Student: The target is a Zn-ribbon protein from Bifidobacterium: MVMTGNEDVARAEDTEDTEVVCPYCGSRNIADILCGMPAFDAELRRKLDEGKVALGSCAIEFDRPMPSHHCNDCGEEF
The starting design is an antibody Fv: VH: QVQLVQSGAEVKKPGASVKVSCKAFGYSLLLERIHWVRQAPGQGLEWVGWIKFAYGDTNYAQKFQGRVTMTRDTSISTAYMELSRLRSDDTAVYYCARYNEKTRSFDIWGQGTMVTVSS VL: DIQMTQSPSSVSASVGDRVTIACRASESVEFLVNWYQQRPGKAPQLLIYAFAFLQSGVPSRFSGSGSGTDFTLTINSLQPEDFATYYCQQVLSTPFTFGGGTKLEIK

Folding the sequences together gives this model.
């Protein structure tokens, strides 16, 4: 891992290599797809409103990988 | 502040086609799906299908396969639903709705377009 | 296709009553159920998404519960403006089917 961000200086656990980038359009505006039964509380509501998470299904698709991210700029899942 | 505005009521004969428009004001549809839902007089809501505005991808309920075509014109932020080979049981109010992909909900609805099919 | 069975089809109640409307899916829809209110002559309006989250502007007397196949909408302390038809909807997989509706009549 090549560490170049000031995030690493501020916190040992923050690294640039954990940043998610849309493979289709290069956007950093990415929501995490949540499935199952998370706590349905004010924090989840806020993350939905802010575009940090998107609701998904835990169902397995026959010929498709299960996406874990939603790009808020191009609409693709990856 | 965000609105979906639909075209006006239509009266059609059996066998004709109808094309309903749904124009977005106050936001871009480039990243959203527009869904279409219909409601026959005195009846419940029936999902027709969706169009993904950015790429024009569509998904139709099996009942409408072969008779419905959904399109969009990105330059005027407008989605369209065309239903062909109309019959009397296609008489309904046709709604467009914005599908919020994060919450999986129809959080903005058009006002509806009455389509009446009569001989 | 996932069928959504809604009950009762109609209910009459008094102002101040607690009303509960049930929705059953033909197979698990996880937590992906929405509730809509439709007043006569108007488009539906979103009340609840993700089975339990109230849409912005919806009064707190509305609540949702359930999971899997069985979901309920509850109206505590019914008000005259709650006269409407209510629909559940699954959004797990297309077609995104609706329940048959529950018409709420206020006495």
């Amino acid at each position: 891992m090549v560490m170049t961000g000031n995030e690493d200086v501020a916190r040992a656990e923050d690294t640039e290599d954990t940043e998610v980038v849309c493979p289709y359009c290069g956007s950093r505006n990415i929501a995490d797809i949540l499935c199952g039964m998370p706590a349905f509380d004010a924090e989840l509501r806020r993350k939905l409103d802010e575009g940090k998470v998107a609701l998904g299904s835990c169902a397995i698709e026959f010929d498709r990988p299960m996406p874990s991210h939603h790009c808020n700029d191009c609409g693709e899942e990856f | 502040q965000v609105q979906l505005v639909q075209s006006g009521a239509e009266v059609k004969k059996p066998g004709a086609s109808v094309k309903v428009s749904c124009k977005a004001f106050g936001y871009s549809l480039l990243l959203e799906r527009i869904h279409w839902v219909r409601q026959a007089p005195g009846q419940g809501l029936e999902w027709v299908g969706w169009i993904k505005f950015a790429y024009g991808d569509t998904n139709y309920a099996q009942k409408f396969q072969g008779r419905v075509t959904m399109t969009r014109d990105t330059s005027i932020s407008t989605a369209y639903m065309e239903l062909s080979r109309l019959r009397s049981d296609d008489t309904a109010v046709y709604y467009c709705a914005r599908y919020n992909e994060k919450t999986r909900s129809f959080d903005i609805w058009g006002q509806g377009t009455m389509v009446t099919v009569s001989s | 296709d996932i069928q959504m069975t809604q009950s009762p089809s109609s209910v009459s109640a008094s102002v101040g009553d607690r009303v509960t409307i049930a929705c059953r899916a033909s197979e698990s829809v996880e937590f992906l159920v929405n509730w809509y209110q439709q007043r006569p002559g108007k488009a539906p309006q979103l009340l609840i998404y993700a089975f339990a989250f109230l849409q912005s502007g919806v009064p707190s007397r509305f609540s949702g519960s359930g999971s899997g196949t069985d979901f309920t909408l509850t109206i505590n302390s019914l008000q005259p403006e709650d006269f409407a038809t209510y629909y559940c909807q699954q959004v797990l997989s297309t077609p995104f089917t609706f329940g048959g509706g529950t018409k709420l009549e206020i006495k």
How does it sit?

Tutor: Every structure here, like every gain, loss or tie, is computed rather than measured. Numbering is sequential along each chain; H: and L: mark the binder's heavy and light chains, and target residues have no prefix.

CDR-H3 lies against the target's strands, with H:K102 and H:R104 hydrogen bonding to the L55 backbone and H:E101 against H70. H:L31 and H:K52 reach D73 through G75. The light chain covers loop residues F40, S57 and C58, and helical R45 and L48.

Student: Does H:Y55->E/L:Y49->W leave the Fv holding the target more or less tightly than at the start?

Tutor: Less tightly, by prediction. H:Y55 in CDR-H2 grazes E76, and framework L:Y49 grazes R45, L48 and D49. The variant cannot be placed reliably, so repulsion from E76 or crowding by tryptophan remains conjecture.

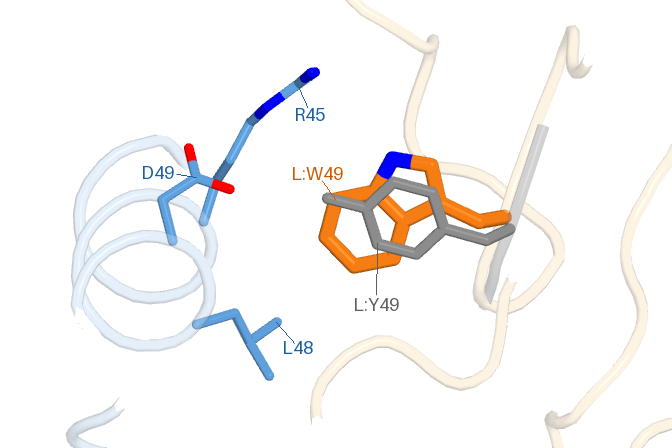
L:Y49->W is shown near R45, L48 and D49, with the old side chain gray, the new orange and target residues blue. These views use one predicted model apiece and draw its polar contacts as dashes; the text goes by what most predictions agree on, which may be fewer bonds.

Student: What does L:Y49->E/L:S56->D do to binding?

Tutor: Neutral, as modelled. L:E49 forms a salt bridge with R45, but position L:56 loses its faint touch there, and L:L54 its backbone hydrogen bond to that arginine. The gains and losses may cancel.

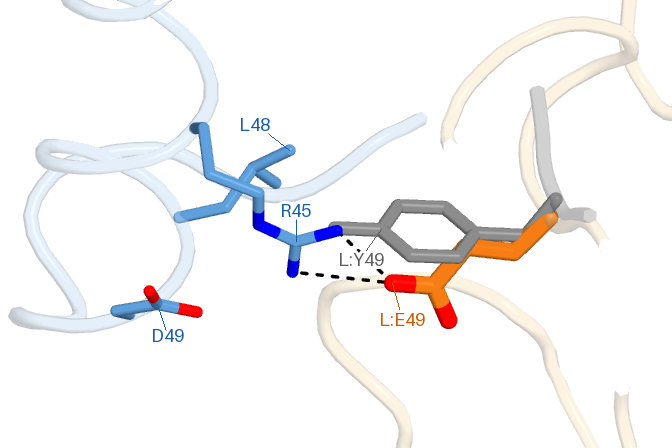
L:Y49->E is shown with R45, L48 and D49.

Student: Is the effect of H:L31->H/H:K102->N on affinity positive, negative or null?

Tutor: Positive in the prediction, making this the best design so far. In CDR-H1, leucine rests on D73 and C74, whereas histidine rests on D73 and hydrogen bonds to its backbone. H:N102 gives up lysine's packing on G51 and A54, keeps the L55 backbone bond, and adds bonds to N72 and the V53 backbone. Both seem to satisfy polar groups, though neither is tested alone.

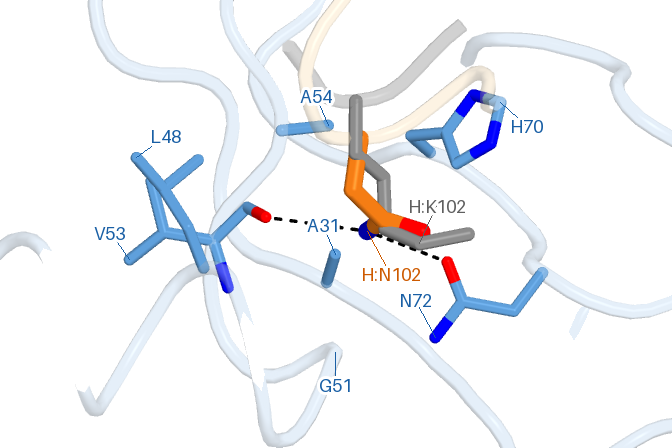
H:K102->N is shown with G51, V53, A54 and N72.

Student: How does affinity respond to H:Y55->W/L:F31->V?

Tutor: No discernible change is predicted. H:W55 packs against C74 and E76, where tyrosine only brushes C25 and C74. In CDR-L1, valine trades phenylalanine's G36 contact for F40 and keeps M37. Neither substitution is kept.

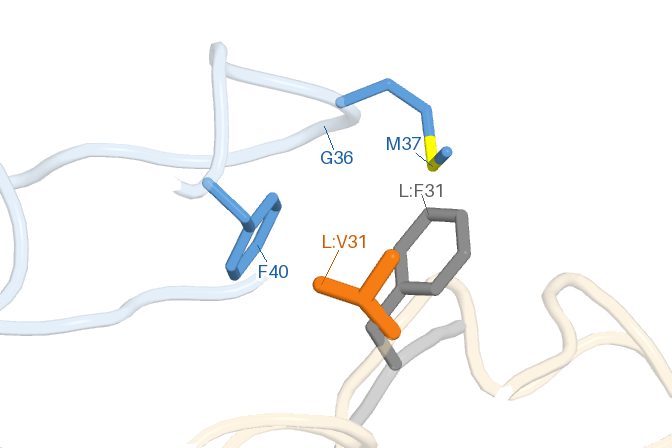
L:F31->V is shown with G36, M37 and F40.

Student: Is binding stronger or weaker with H:R104->G/L:F31->V?

Tutor: Predicted to be weaker. L:V31 again meets M37 and F40, while glycine loses arginine's packing and hydrogen bond at L55. That loss is the likelier cause, since the previous variant tolerates the valine.

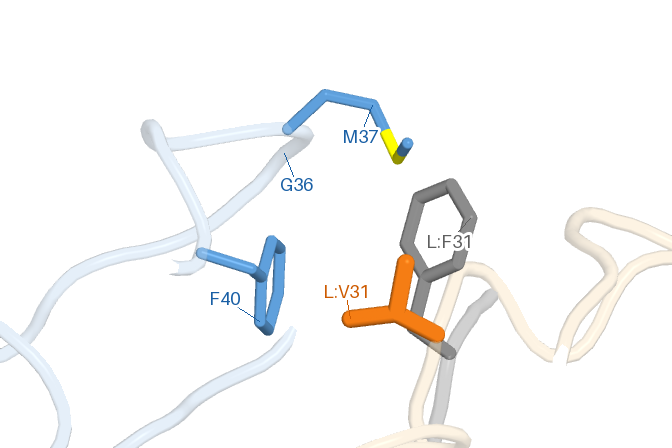
L:F31->V appears beside G36, M37 and F40.

Student: Briefly, what is the effect of H:N102->Q/L:L32->N?

Tutor: Negative, as computed. Glutamine keeps the V53 and L55 bonds and touches A54, but misses N72. L:N32 loses leucine's contact with L55, and the H:R104 bond to L55 and L:E30 bond to S57 also go. The longer amide may fit poorly, or L55 may need its nonpolar neighbour.

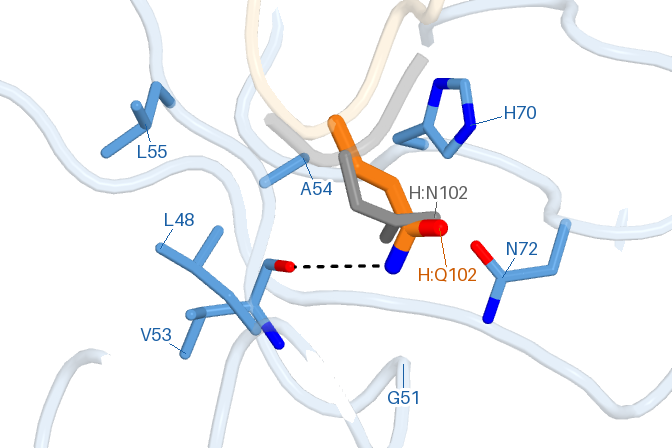
H:N102->Q is shown with V53, A54, L55 and N72.

Student: Is H:K52->L/L:L92->K positive, negative or null?

Tutor: Null, by prediction. Position H:52 exchanges a salt bridge with E76, present in the best design so far, for packing on C74. In CDR-L3, lysine lies against S57 as leucine does.

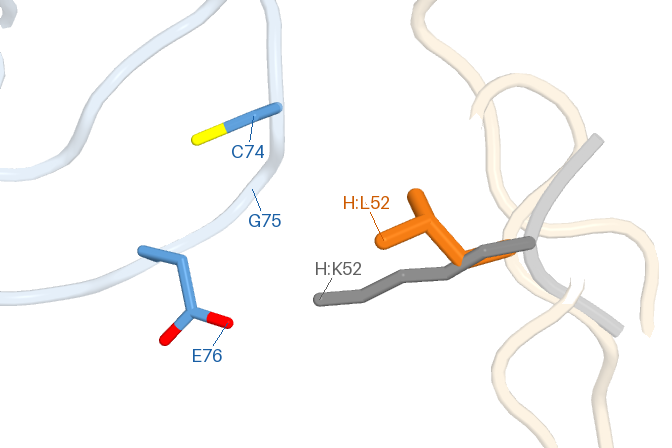
H:K52->L is shown with C74, G75 and E76.

Student: What happens to affinity with H:A54->L/L:F53->L?

Tutor: Predicted affinity increases, and both substitutions carry forward. H:L54 in CDR-H2 reaches C74, where alanine has no stable contact. In CDR-L2, L:L53 keeps F40 but gives up L44 and L48. Added nonpolar packing on the cysteine is a plausible reason, though the credit cannot be divided.

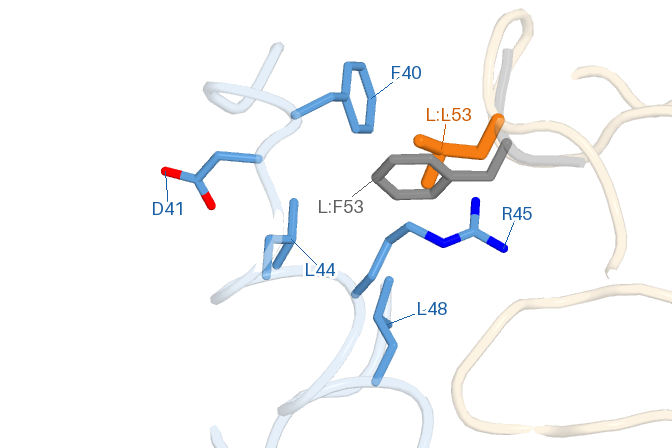
L:F53->L is shown with F40, L44 and L48.

Student: Does H:R33->S/H:R104->W bind better or worse than that?

Tutor: Far worse in the prediction. Serine loses a glancing contact with G75, and H:E101 loses its hydrogen bond to H70. Tryptophan keeps arginine's L55 contacts and adds G56, so lost packing there is no explanation. Removing two positive charges against an acidic target may matter.

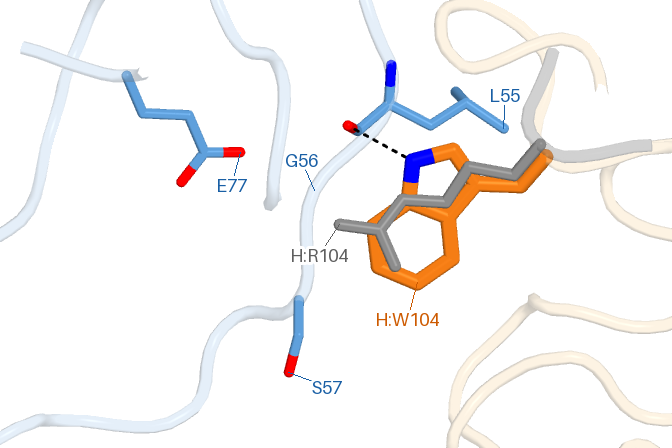
H:R104->W is shown with L55, G56, S57 and E77.

Student: In short, what does H:R104->F/L:L32->T do?

Tutor: Its computed effect is strongly negative. Beforehand, H:R104 bonds to the L55 backbone and L:L32 skims L55 and G56. Phenylalanine lacks arginine's charge and hydrogen bond donors, but with no trustworthy pose the cause stays uncertain.

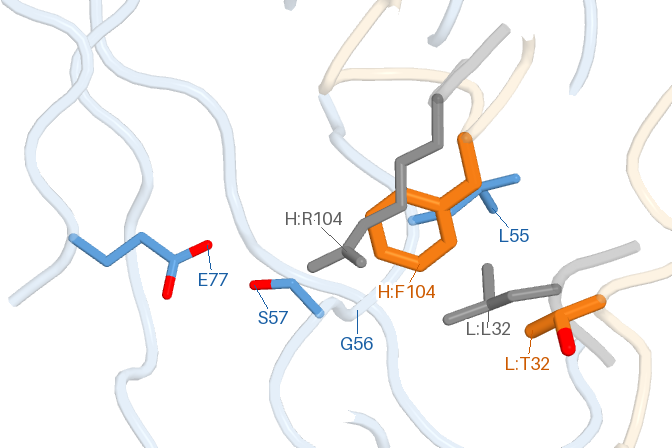
H:R104->F/L:L32->T is shown with L55, G56, S57 and E77.

Student: Positive, negative or null for H:L54->R/L:L92->P?

Tutor: Negative, as modelled. Arginine only brushes D73 and C74, replacing leucine's packing on C74. Proline loses a light touch on S57 and might distort its loop. The H:E101 bond to H70 also disappears.

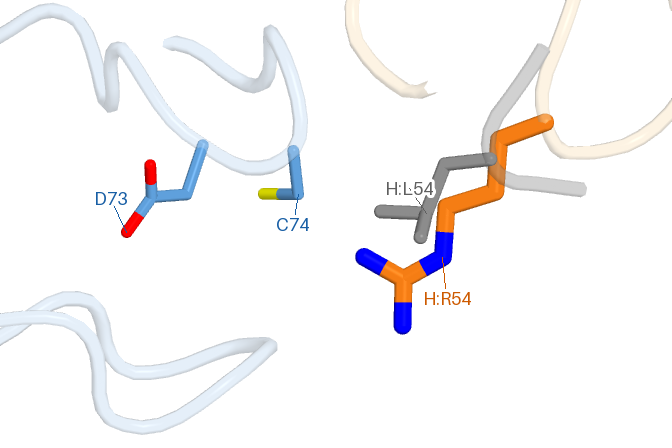
H:L54->R is shown with D73 and C74.

Student: How do you assess H:R33->L alone?

Tutor: It has no discernible effect on predicted affinity. The faint G75 contact and the H:E101 bond to H70 both go, suggesting that those losses alone do not explain the earlier declines.

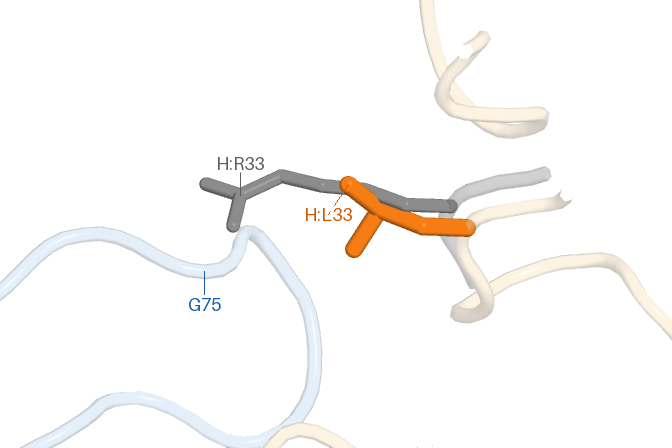
H:R33->L is shown with G75.

Student: Does L:L54->Y strengthen or weaken binding?

Tutor: Neither; modelled binding is about equal. Both residues bond to R45 through the backbone, which probably makes the side chain less important. Leucine stays.

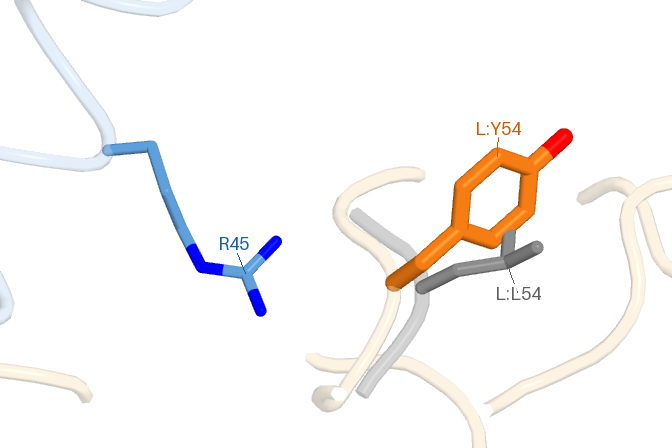
L:L54->Y is shown with R45.

Student: What is the effect of H:T103->I/L:Q55->Y?

Tutor: Negative, by prediction. Threonine and isoleucine both lie against L48, and neither residue at L:55 holds a target contact. The contacts do not explain this result.

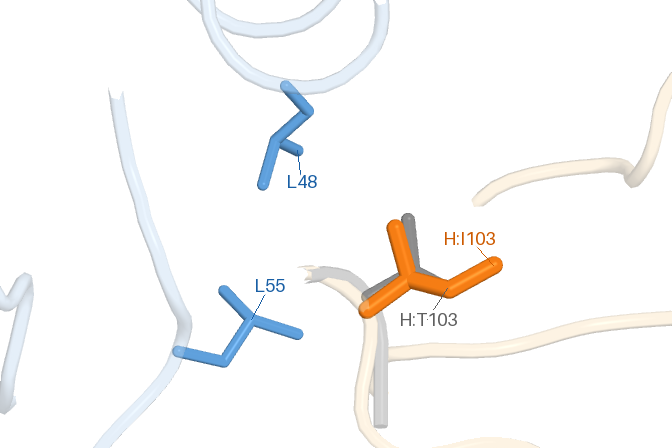
H:T103->I is shown with target L48 and L55.

Student: Is H:H31->Y positive, negative or null for affinity?

Tutor: Positive, as computed, and it becomes the best design so far. Tyrosine stays against D73 without histidine's hydrogen bond, while H:K52 now bonds to that backbone. The ring may supply packing while leaving the polar role to lysine.

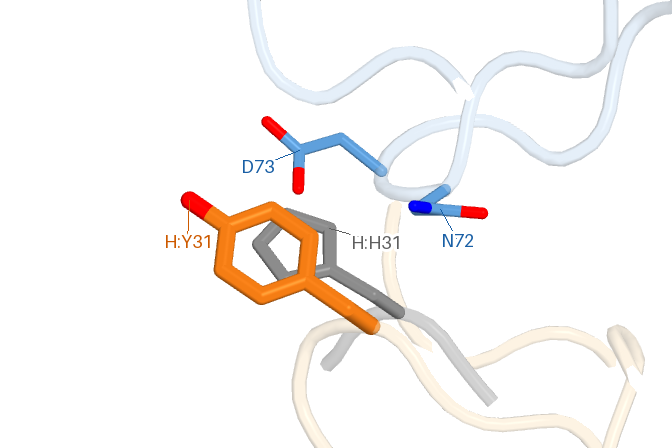
H:H31->Y is shown with N72 and D73.

Student: Better or worse with H:K52->H?

Tutor: Worse, in the prediction. Histidine keeps lysine's D73 backbone bond and C74 packing, but H:Y55 replaces H:L54 against C74. The ring may unsettle its neighbours. Charge alone is a doubtful explanation, since leucine here is tolerated in an earlier pair.

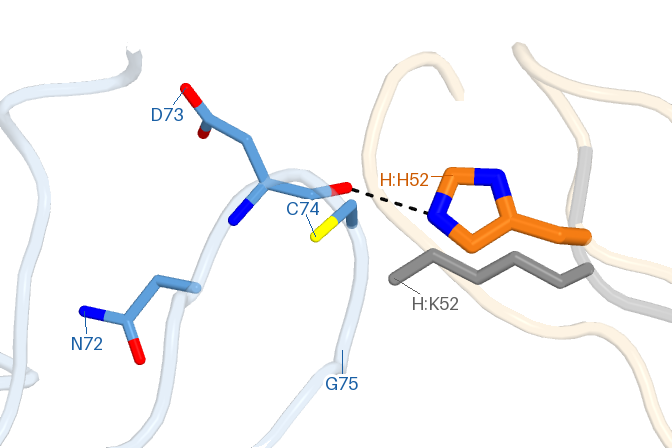
H:K52->H is shown with N72, D73, C74 and G75.

Student: What does H:E101->Q do to binding, briefly?

Tutor: The predicted effect is strongly negative. Glutamine still touches H70 but loses the hydrogen bond. H:K52 leaves D73 and C74 for E76, and H:R104 loses a salt bridge with E77. Since H:R33->L loses the H70 bond at no evident cost, I infer that glutamate's charge helps organize the wider network.

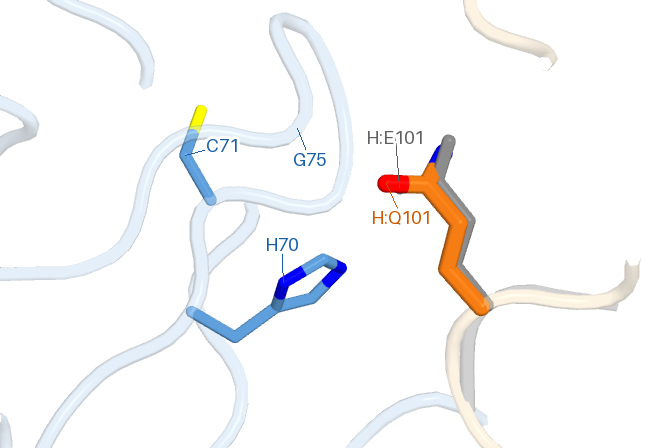
H:E101->Q is shown with H70, C71 and G75.

Student: Which design is best overall?

Tutor: The one carrying H:L31->Y/H:A54->L/H:K102->N/L:F53->L, predicted to bind far better than the start, with a confidently modelled interface: VH: QVQLVQSGAEVKKPGASVKVSCKAFGYSLLYERIHWVRQAPGQGLEWVGWIKFLYGDTNYAQKFQGRVTMTRDTSISTAYMELSRLRSDDTAVYYCARYNENTRSFDIWGQGTMVTVSS VL: DIQMTQSPSSVSASVGDRVTIACRASESVEFLVNWYQQRPGKAPQLLIYAFALLQSGVPSRFSGSGSGTDFTLTINSLQPEDFATYYCQQVLSTPFTFGGGTKLEIK

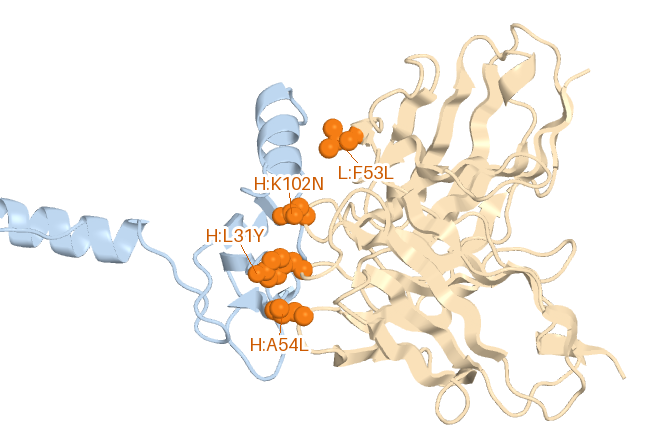
The final complex is shown with the target pale blue, the binder pale orange and side chains that differ from the start as orange spheres.

Student: What does this target want from a binder?

Tutor: The predictions favor a polar CDR-H3 against the strands: glutamate at H:101 beside H70, asparagine at H:102 bonding to V53, L55 and N72, and arginine at H:104 reaching L55 and E77. Around D73 and C74, they favor tyrosine at H:31, lysine at H:52 and leucine at H:54. The light chain supplies nonpolar cover for M37, F40 and L55, while L:E30 bonds to S57 and C58.

Single substitutions argue against glutamine at H:101 and histidine at H:52. Paired ones caution, less directly, against replacing H:R104, lengthening H:N102, putting arginine at H:54 or making L:L32 polar.